User: What is the target, and where does the binder sit on it?

Target sequence: MAILQALVSRLLSEEGVLSVSVTGFCYGGTFSYALALAEPRLASAVPFYGHCTASDEELAALEVAVLAFYGDQDAPLMEQVPRIREATAGKDVELVVYPGAGHAFFNDSNDGTYDEAAATDAWPRALAFLRAHAI

Starting nanobody: QVQLVESGGGLVRTGGSLRLSCAASGSTSNINPMKWYRQAPGLQREWIATIKKTGRTVYASSVEGRFTGSRENEETVYLYLNNLEPEDTAVYYCEVISVRTGESYWGQGTQVTVSS

Predicted structure:
């Protein structure tokens, strides 16, 4: 985590950089959650099928805007969704769950995990969210 | 379709204060961050503040400590301009970007003029 926070500091120190956001997939989604919880200077985060290791207390302190994407066939992650929604009530946090999609539904190189309907809905929403929160 | 209207601009002396308002109407369900910009004559439009859905506000360094943002509700935000200087003279605009489509909407602006 310290390396990612140092990278955020480095990017924010660059001339012309007004904000920094994060997105990532699988492990990158897990780190996207973790960075949002640890780094209040982040403008927004978009985790894709990321594991959230935060406590209810840590989630209640979240200040970063989050748009998270999941598939409902991803049982380990689905176990977390109700807790995250409750702990972040009133915050700028939205969890989108795609029926029929599993883990790695965005990976179009893998026919076994790719879900075109979920991926083609999620990506424009991710881009719009990132743009809306870019400064 | 979102329409934005800024108001509260005017003429004020150096050291004075103003409250600007931005009110959104139309299809407003997806416009949670509301942003303030200003444009002085002959300069590019400058971002100055973003008021998040929760009311948390992020400021440009040029105005931090003097300007304060607040959110009344999902459609209305304020920008309090304090300790105004002649360099703050500009047309002040609000912008929203739909979190669903990425489409940008702007108001027509409100003029702030700071006299010495």
């Amino acid at each position: 985590m310290a390396i990612l926070q140092a990278l955020v500091s480095r990017l924010l120190s660059e001339e012309g950089v007004l904000s920094v956001s994060v997105t990532g997939f699988c492990y990158g989604g897990t780190f996207s959650y973790a960075l949002a919880l640890a780094e209040p200077r982040l403008a927004s985060a978009v985790p894709f099928y990321g594991h959230c290791t935060a406590s209810d207390e840590e989630l209640a302190a979240l200040e970063v805007a989050v748009l998270a994407f999941y598939g409902d066939q991803d049982a380990p992650l689905m176990e977390q969704v109700p807790r995250i929604r409750e702990a972040t009530a009133g915050k700028d946090v939205e969890l989108v769950v795609y029926p029929g999609a599993g883990h790695a539904f965005f990976n179009d190189s893998n026919d076994g995990t790719y879900d075109e309907a979920a991926a083609t809905d999620a990506w424009p929403r991710a881009l719009a969210f990132l743009r809306a929160h870019a400064i | 379709q979102v329409q934005l209207v800024e108001s509260g601009g005017g003429l004020v002396r150096t050291g004075g204060s103003l409250r600007l308002s931005c009110a959104a109407s139309g299809s407003t369900s997806n416009i949670n961050p509301m942003k303030w910009y200003r444009q002085a004559p002959g300069l590019q439009r400058e971002w100055i503040a973003t008021i998040k859905k929760t009311g948390r506000t992020v400021y440009a360094s040029s105005v931090e400590g003097r300007f304060t943002g607040s959110r009344e509700n999902e459609e209305t935000v304020y920008l309090y301009l304090n300790n105004l200087e002649p360099e703050d003279t500009a047309v002040y605009y609000c912008e929203v970007i739909s979190v669903r489509t990425g489409e940008s909407y702007w108001g027509q602006g409100t003029q702030v003029t700071v006299s010495s």

Expert: The target is a dienelactone hydrolase family protein from Micrococcales, possibly just one domain of it. The site centers on a helix bearing Arg125, Phe129, Arg131, Ala132 and His133, followed by Ala134 and Ile135. Nearby lie the acidic Glu63, Asp92 and Glu94. Numbering is sequential along each chain, with no antibody scheme. All structures and outcomes here are computed, not measured.

In the starting nanobody, Pro33 and Ile97 rest against the helix, Val99 meets target Phe129, and Arg100 pairs with target Glu94. Lys35 hydrogen-bonds to the target backbone, while Trp47 and Thr50 contact Ile135. Each trial is compared with the parent, the best design so far.

User: What does P33E do in CDR1?

Expert: Predicted binding is greatly reduced. Pro33 lies against target Ala132 and His133, whereas the glutamate variant cannot be placed reliably. Burying a charge against this helix is probably costly.

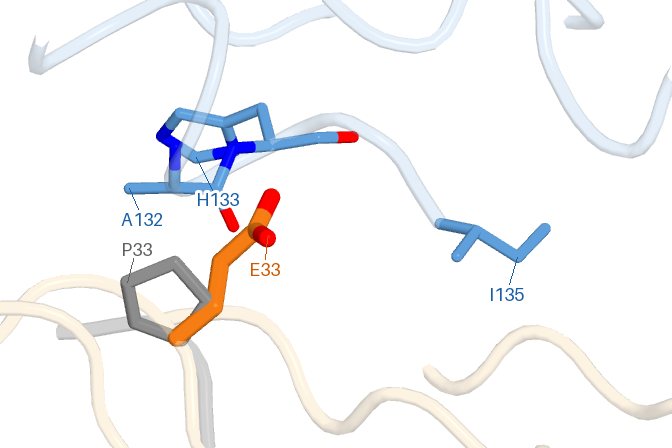
P33E overlaid on the parent's pose near Ala132, His133 and Ile135, with the old side chain gray, the new one orange and target residues blue. Dashes in these pictures mark polar contacts in a single prediction; a bond that most other predictions lack is treated as absent in the text.

User: And P33V?

Expert: It is a better predicted binder and becomes the parent. Valine keeps the contact with target His133 but gives up Ala132, and the neighboring binder Asn32 gains a hydrogen bond and close contact with target Asp92. Replacing proline with another small nonpolar residue may let CDR1 settle more comfortably.

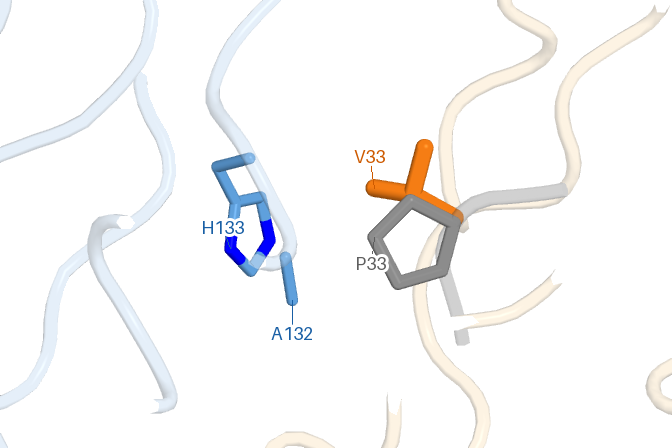
P33V beside target Ala132 and His133.

User: What about K53R and T54S in CDR2, with R100M in CDR3?

Expert: The trio scores far below the parent, with no dependable binding arrangement. In the parent, Lys53 leans on target Asp92, Thr54 has no lasting partner, and Arg100 lies along target Arg125. Methionine would remove that meeting of positive charges, but any benefit is hidden in the combined result.

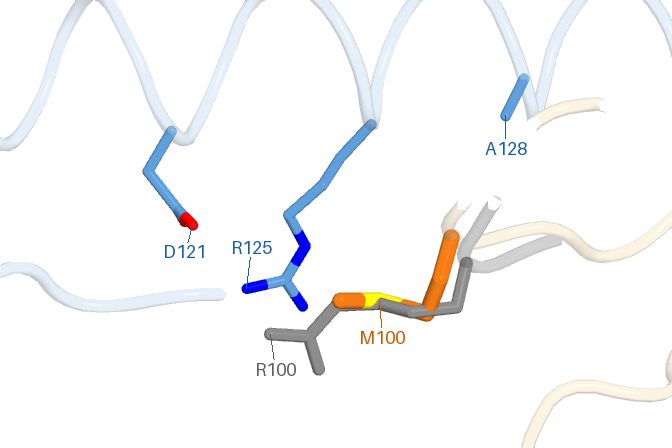
R100M with target Asp121, Arg125 and Ala128.

User: How do T50K and K52N in CDR2 fare with V99E in CDR3?

Expert: Predicted binding is improved, and all three are carried into the new parent. Lys50 still contacts target Ile135 but hydrogen-bonds to the backbone of His133, where threonine bonded to that of Ile135. Position 52 stays marginal, grazing Glu63 instead of Leu42 and Ala43. Glu99 keeps valine's contact with Phe129 and adds a hydrogen bond to His133, despite the nearby negative charge of Asp92. Binder Lys35 also gains a bond to the Arg131 backbone.

Long side chains with polar tips can both cover a surface and hydrogen-bond, which may explain the gain, though no single change can be credited.

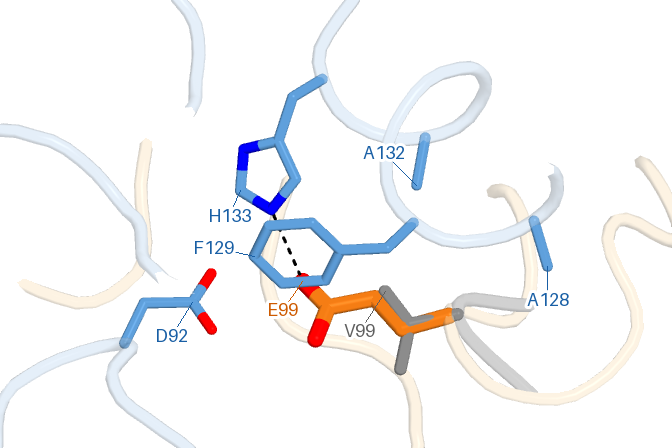
V99E among target Asp92, Ala128, Phe129, Ala132 and His133.

User: What happens with E99D?

Expert: The calculation strongly disfavors it. Aspartate loses the bond to target His133 and only skims Arg125, Ala128 and Phe129. Binder Val33 gains contact with Ala132, but Asn32 no longer nestles against Asp92. The charge is the same, so the missing carbon of reach is the likely problem.

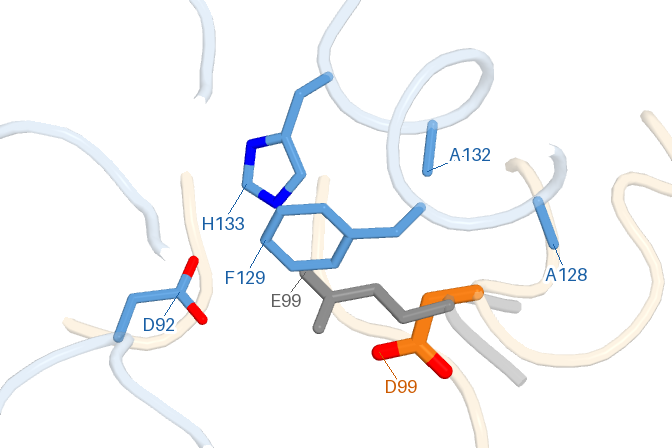
E99D with target Asp92, Phe129 and His133.

User: And I97M, also in CDR3?

Expert: It is a much poorer predicted binder. Methionine touches target Arg131 and Ala132 just as isoleucine does. Binder Glu99 gains a backbone bond to Phe129 and contact with His133, while Lys35 loses its bond to Arg131. These contacts hardly explain so large a drop, though isoleucine's stiffer, branched shape may fit better.

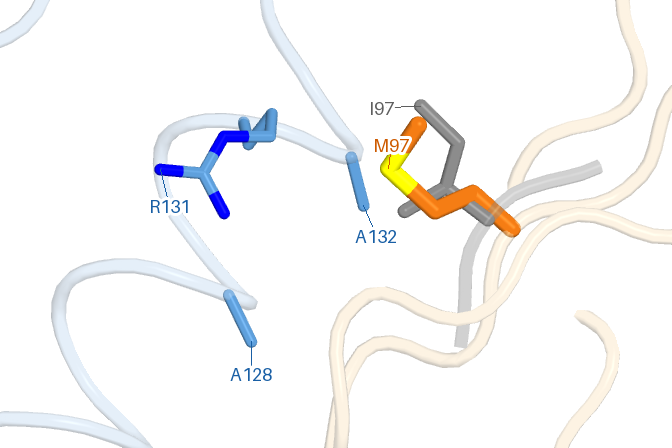
I97M against target Ala128, Arg131 and Ala132.

User: What comes of R56F in CDR2, with I97L and G102N in CDR3?

Expert: Together they are predicted to be very damaging, and no convincing complex emerges. Phenylalanine cannot keep Arg56's salt bridge to target Glu63, leucine reshapes the contact with Arg131 and Ala132, and asparagine adds bulk where Gly102 just brushes the helix. Their effects cannot be separated here.

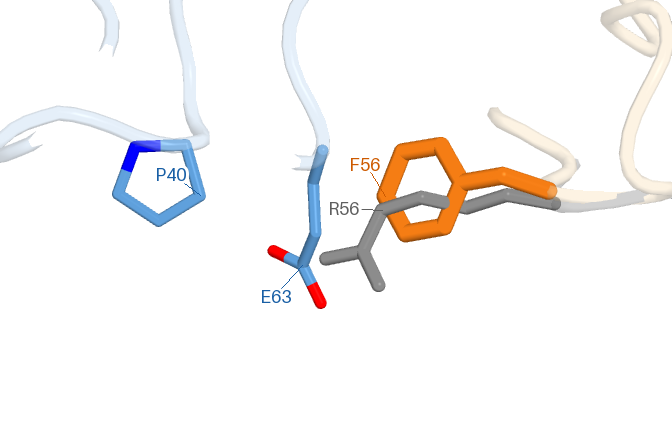
R56F overlaid on the parent's pose near target Pro40 and Glu63.

User: How about N32Y, I97Y and E99R?

Expert: This variant scores far below the parent, and its position on the target is uncertain. Large rings replace Asn32, which bonds to target Asp92, and Ile97, which sits against the helix. Arginine reverses the charge of the residue that bonds to His133. Crowding is a plausible cause.

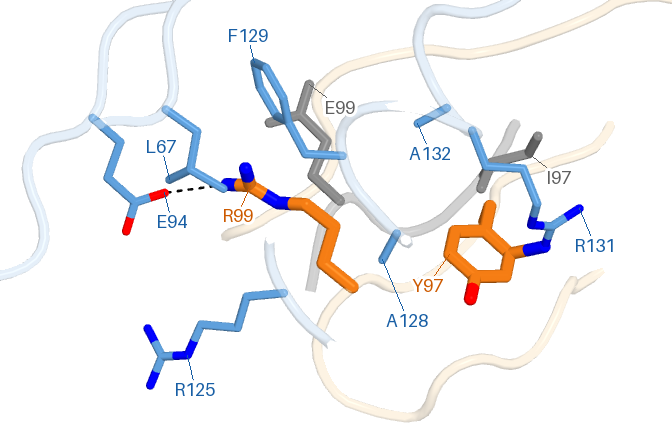
E99R and I97Y near target Glu94, Arg125, Phe129, Arg131 and Ala132.

User: What does R56Q do alone?

Expert: It is predicted to be tolerated, scoring about level with the parent, which stays. Glutamine trades the salt bridge with target Glu63 for a hydrogen bond and close contact with the same residue. A positive charge seems unnecessary here.

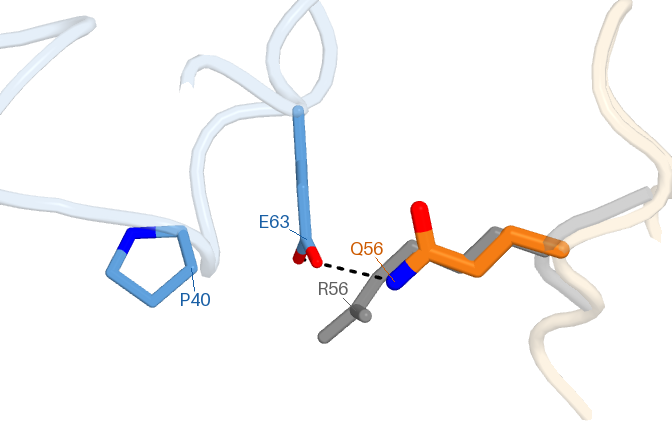
R56Q near target Pro40 and Glu63.

User: And R56H?

Expert: Predicted binding is essentially unchanged, so the parent keeps Arg56. Histidine makes no persistent contact with the target, suggesting that the Glu63 salt bridge contributes little. Exposed charge pairs often gain little over contact with water.

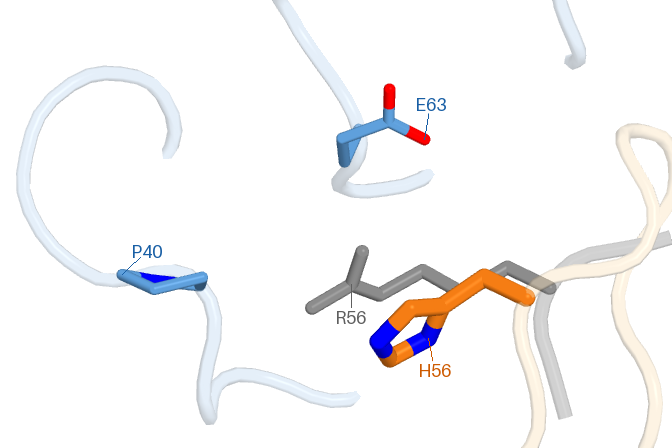
R56H near target Pro40 and Glu63.

User: What about N32T and K35G in CDR1, with R100K?

Expert: Predicted binding is sharply reduced. Glycine removes Lys35's hydrogen bonds to the backbone of target Arg131, Ala132 and Ala134, and the nanobody shifts. Thr32 leaves Asp92 for Ala132 and His133, while Lys100 forms a salt bridge with Glu94 and remains near Arg125.

Binder Val33 and Asn52 now meet Ile135, and Arg56 bonds to the Leu18 backbone, but Trp47 loses Ile135, Lys50 its His133 bond and Lys53 its Asp92 contact. Lys35 may anchor the parent's orientation, although this trial does not isolate it.

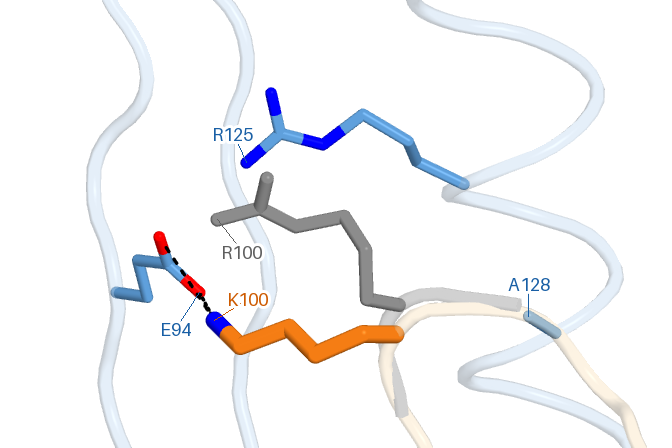
R100K with target Glu94, Arg125 and Ala128.

User: How does N52Q fare?

Expert: It scores about the same as the parent and is not kept. The longer amide reaches the backbone of target Glu63, which asparagine only grazes. Binder Thr54 gains contact with Lys91 and Glu99 with Ala132, while Asn32 fits less closely against Asp92 and Lys50 leaves Ile135. The gains and losses appear to cancel.

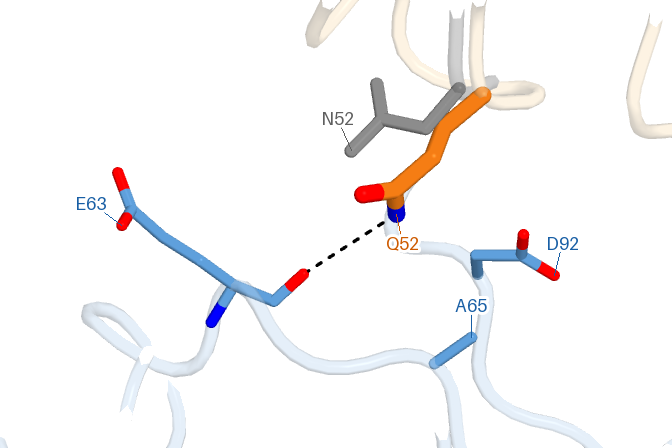
N52Q near target Glu63, Ala65 and Asp92.

User: And K53R with R100P and T101V?

Expert: The combination is heavily disfavored by the calculation, which finds no reliable fit. In the parent, Lys53 rests on target Lys91 and Asp92, Arg100 on Arg125, and Thr101 lightly on Ala128. Proline could distort CDR3, or the broader arginine at 53 could fit poorly. K53R is shared with an earlier large drop, but neither trial tests it alone.

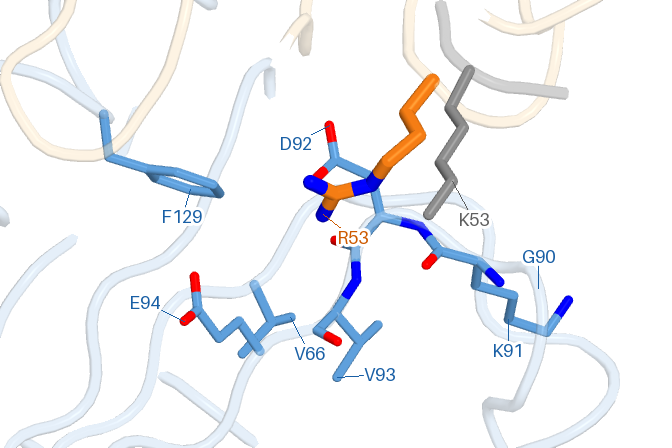
K53R overlaid on the parent's pose near target Lys91, Asp92 and Glu94.

User: What do V33I, N52D and S98T do together?

Expert: They give a far poorer predicted binder, with no well-defined placement. Isoleucine enlarges the side chain facing target His133, aspartate brings a negative charge near Glu63, and threonine adds a branch where Ser98 skims Ala128. Crowding or repulsion could be responsible.

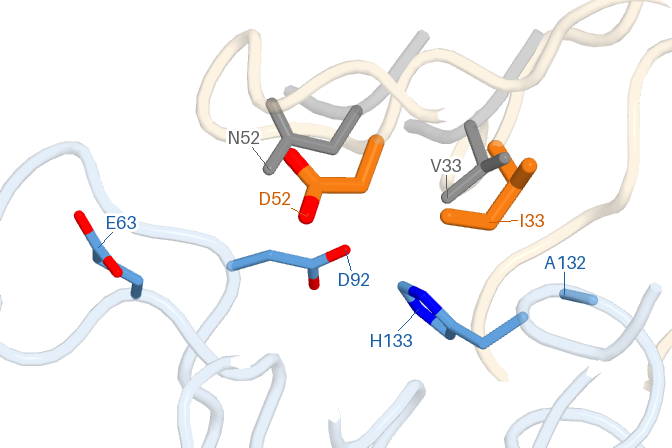
V33I and N52D overlaid on the parent's pose near target Glu63, Asp92, Ala132 and His133.

User: What about N32H?

Expert: Predicted binding is about unchanged, and the parent stays. Histidine keeps asparagine's close contact with target Asp92 but lacks its hydrogen bond, so that bond appears dispensable.

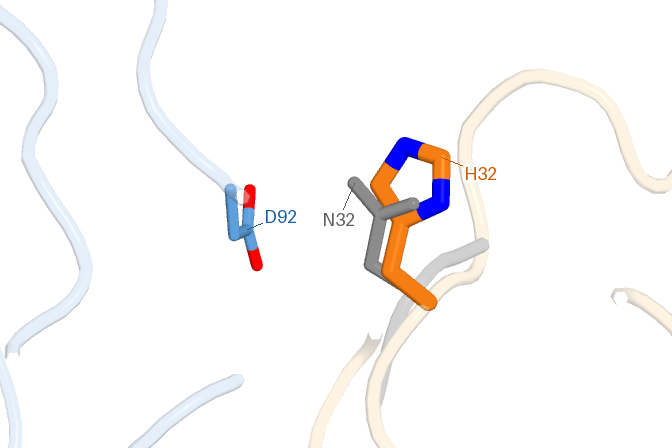
N32H beside target Asp92.

User: How do V33T, T101L and G102D turn out?

Expert: They are predicted to be highly damaging, leaving no trustworthy model of the complex. Threonine puts a hydroxyl into Val33's nonpolar contact with target His133. Leucine and aspartate enlarge residues that only brush Ala128 and, for Gly102, Arg131. Losing glycine might also strain CDR3, but the cause is unresolved.

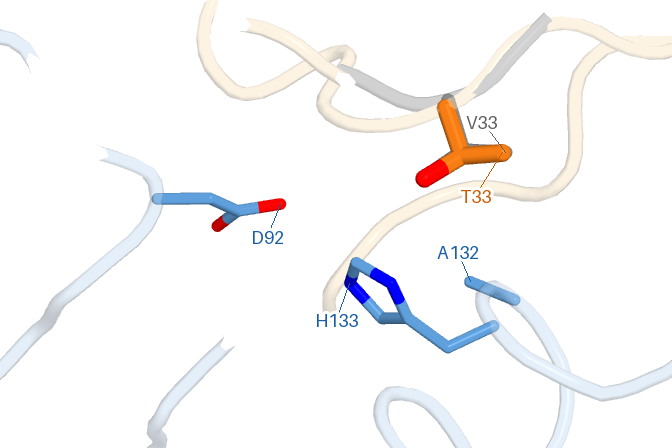
V33T overlaid on the parent's pose near target Asp92, Ala132 and His133.

User: And N32H combined with N52K and E99V?

Expert: This design scores below the parent. His32 hydrogen-bonds to target Asp92 and touches His133, while Lys52 remains marginal at Glu63. Val99 keeps the Phe129 contact but cannot bond to His133. Binder Lys50 gains a bond to the Ile135 backbone, and Lys35 loses its bond to Arg131. Since N32H alone is neutral and position 52 makes little contact, losing Glu99 is the likeliest cause.

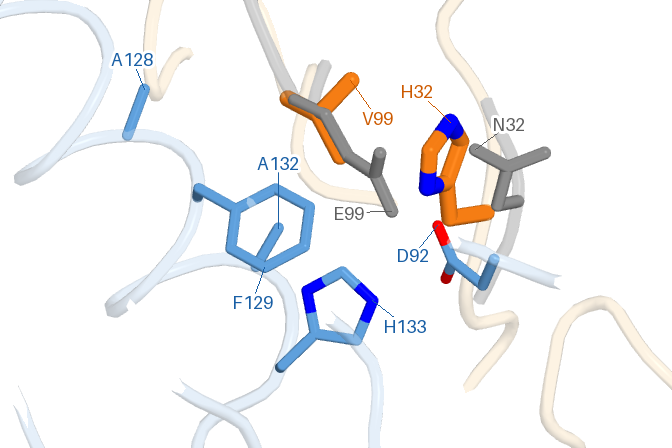
E99V and N32H with target Asp92, Phe129, Ala132 and His133.

User: What happens with N32I, K50T and I97V?

Expert: Predicted binding is much reduced, and the nanobody finds no clear position. Isoleucine cannot make Asn32's hydrogen bond to target Asp92, threonine lacks the reach of Lys50 toward the His133 backbone, and valine trims the side chain covering Arg131 and Ala132. Earlier parents bind in the model with Thr50, so that change alone is unlikely to explain everything.

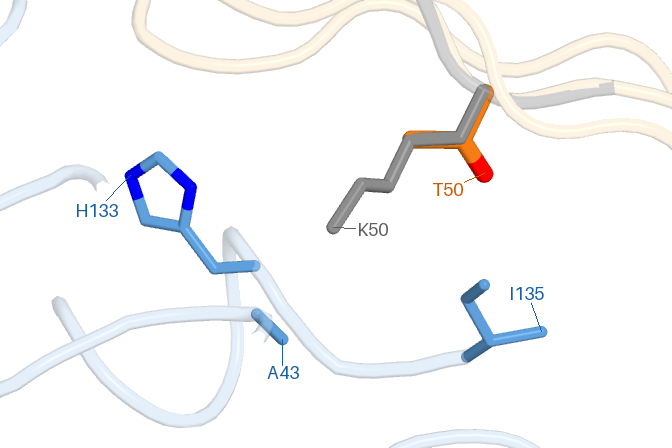
K50T overlaid on the parent's pose near target Ala43, His133 and Ile135.

User: Which design is best overall, and what does this target want?

Expert: The best carries P33V, T50K, K52N and V99E. It is a far better predicted binder than the start, with a confidently modelled interface.

Final sequence: QVQLVESGGGLVRTGGSLRLSCAASGSTSNINVMKWYRQAPGLQREWIAKINKTGRTVYASSVEGRFTGSRENEETVYLYLNNLEPEDTAVYYCEVISERTGESYWGQGTQVTVSS

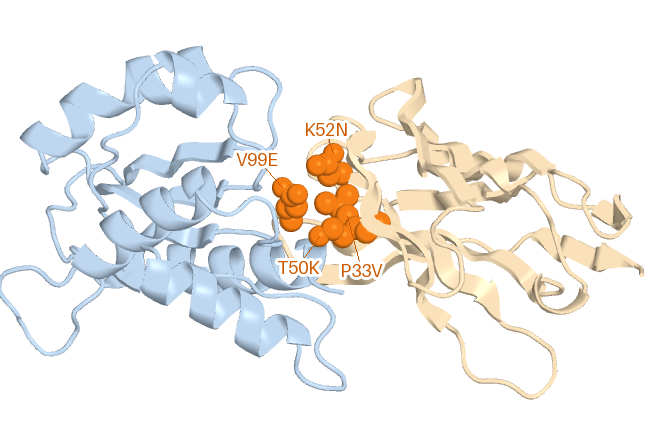
The final complex, with the target pale blue, the binder pale orange and side chains that differ from the start as orange spheres.

The predictions favor a close fit around the target helix from Phe129 to His133 and the residues just beyond it. The clearest preferences are a small nonpolar valine at binder position 33, isoleucine at 97 against Arg131 and Ala132, and glutamate at 99, long enough to cover Phe129 and bond to His133. Lysines at 35 and 50 bond to the target backbone and Trp47 contacts Ile135, although none is tested alone.

The edges are more forgiving: position 32 accepts asparagine or histidine, 52 asparagine or glutamine, and 56 arginine, glutamine or histidine. The calculation argues against glutamate at 33, methionine at 97 and the shorter aspartate at 99. Removing Lys35, enlarging Lys53 and replacing Gly102 also call for caution, though that evidence comes only from combined changes.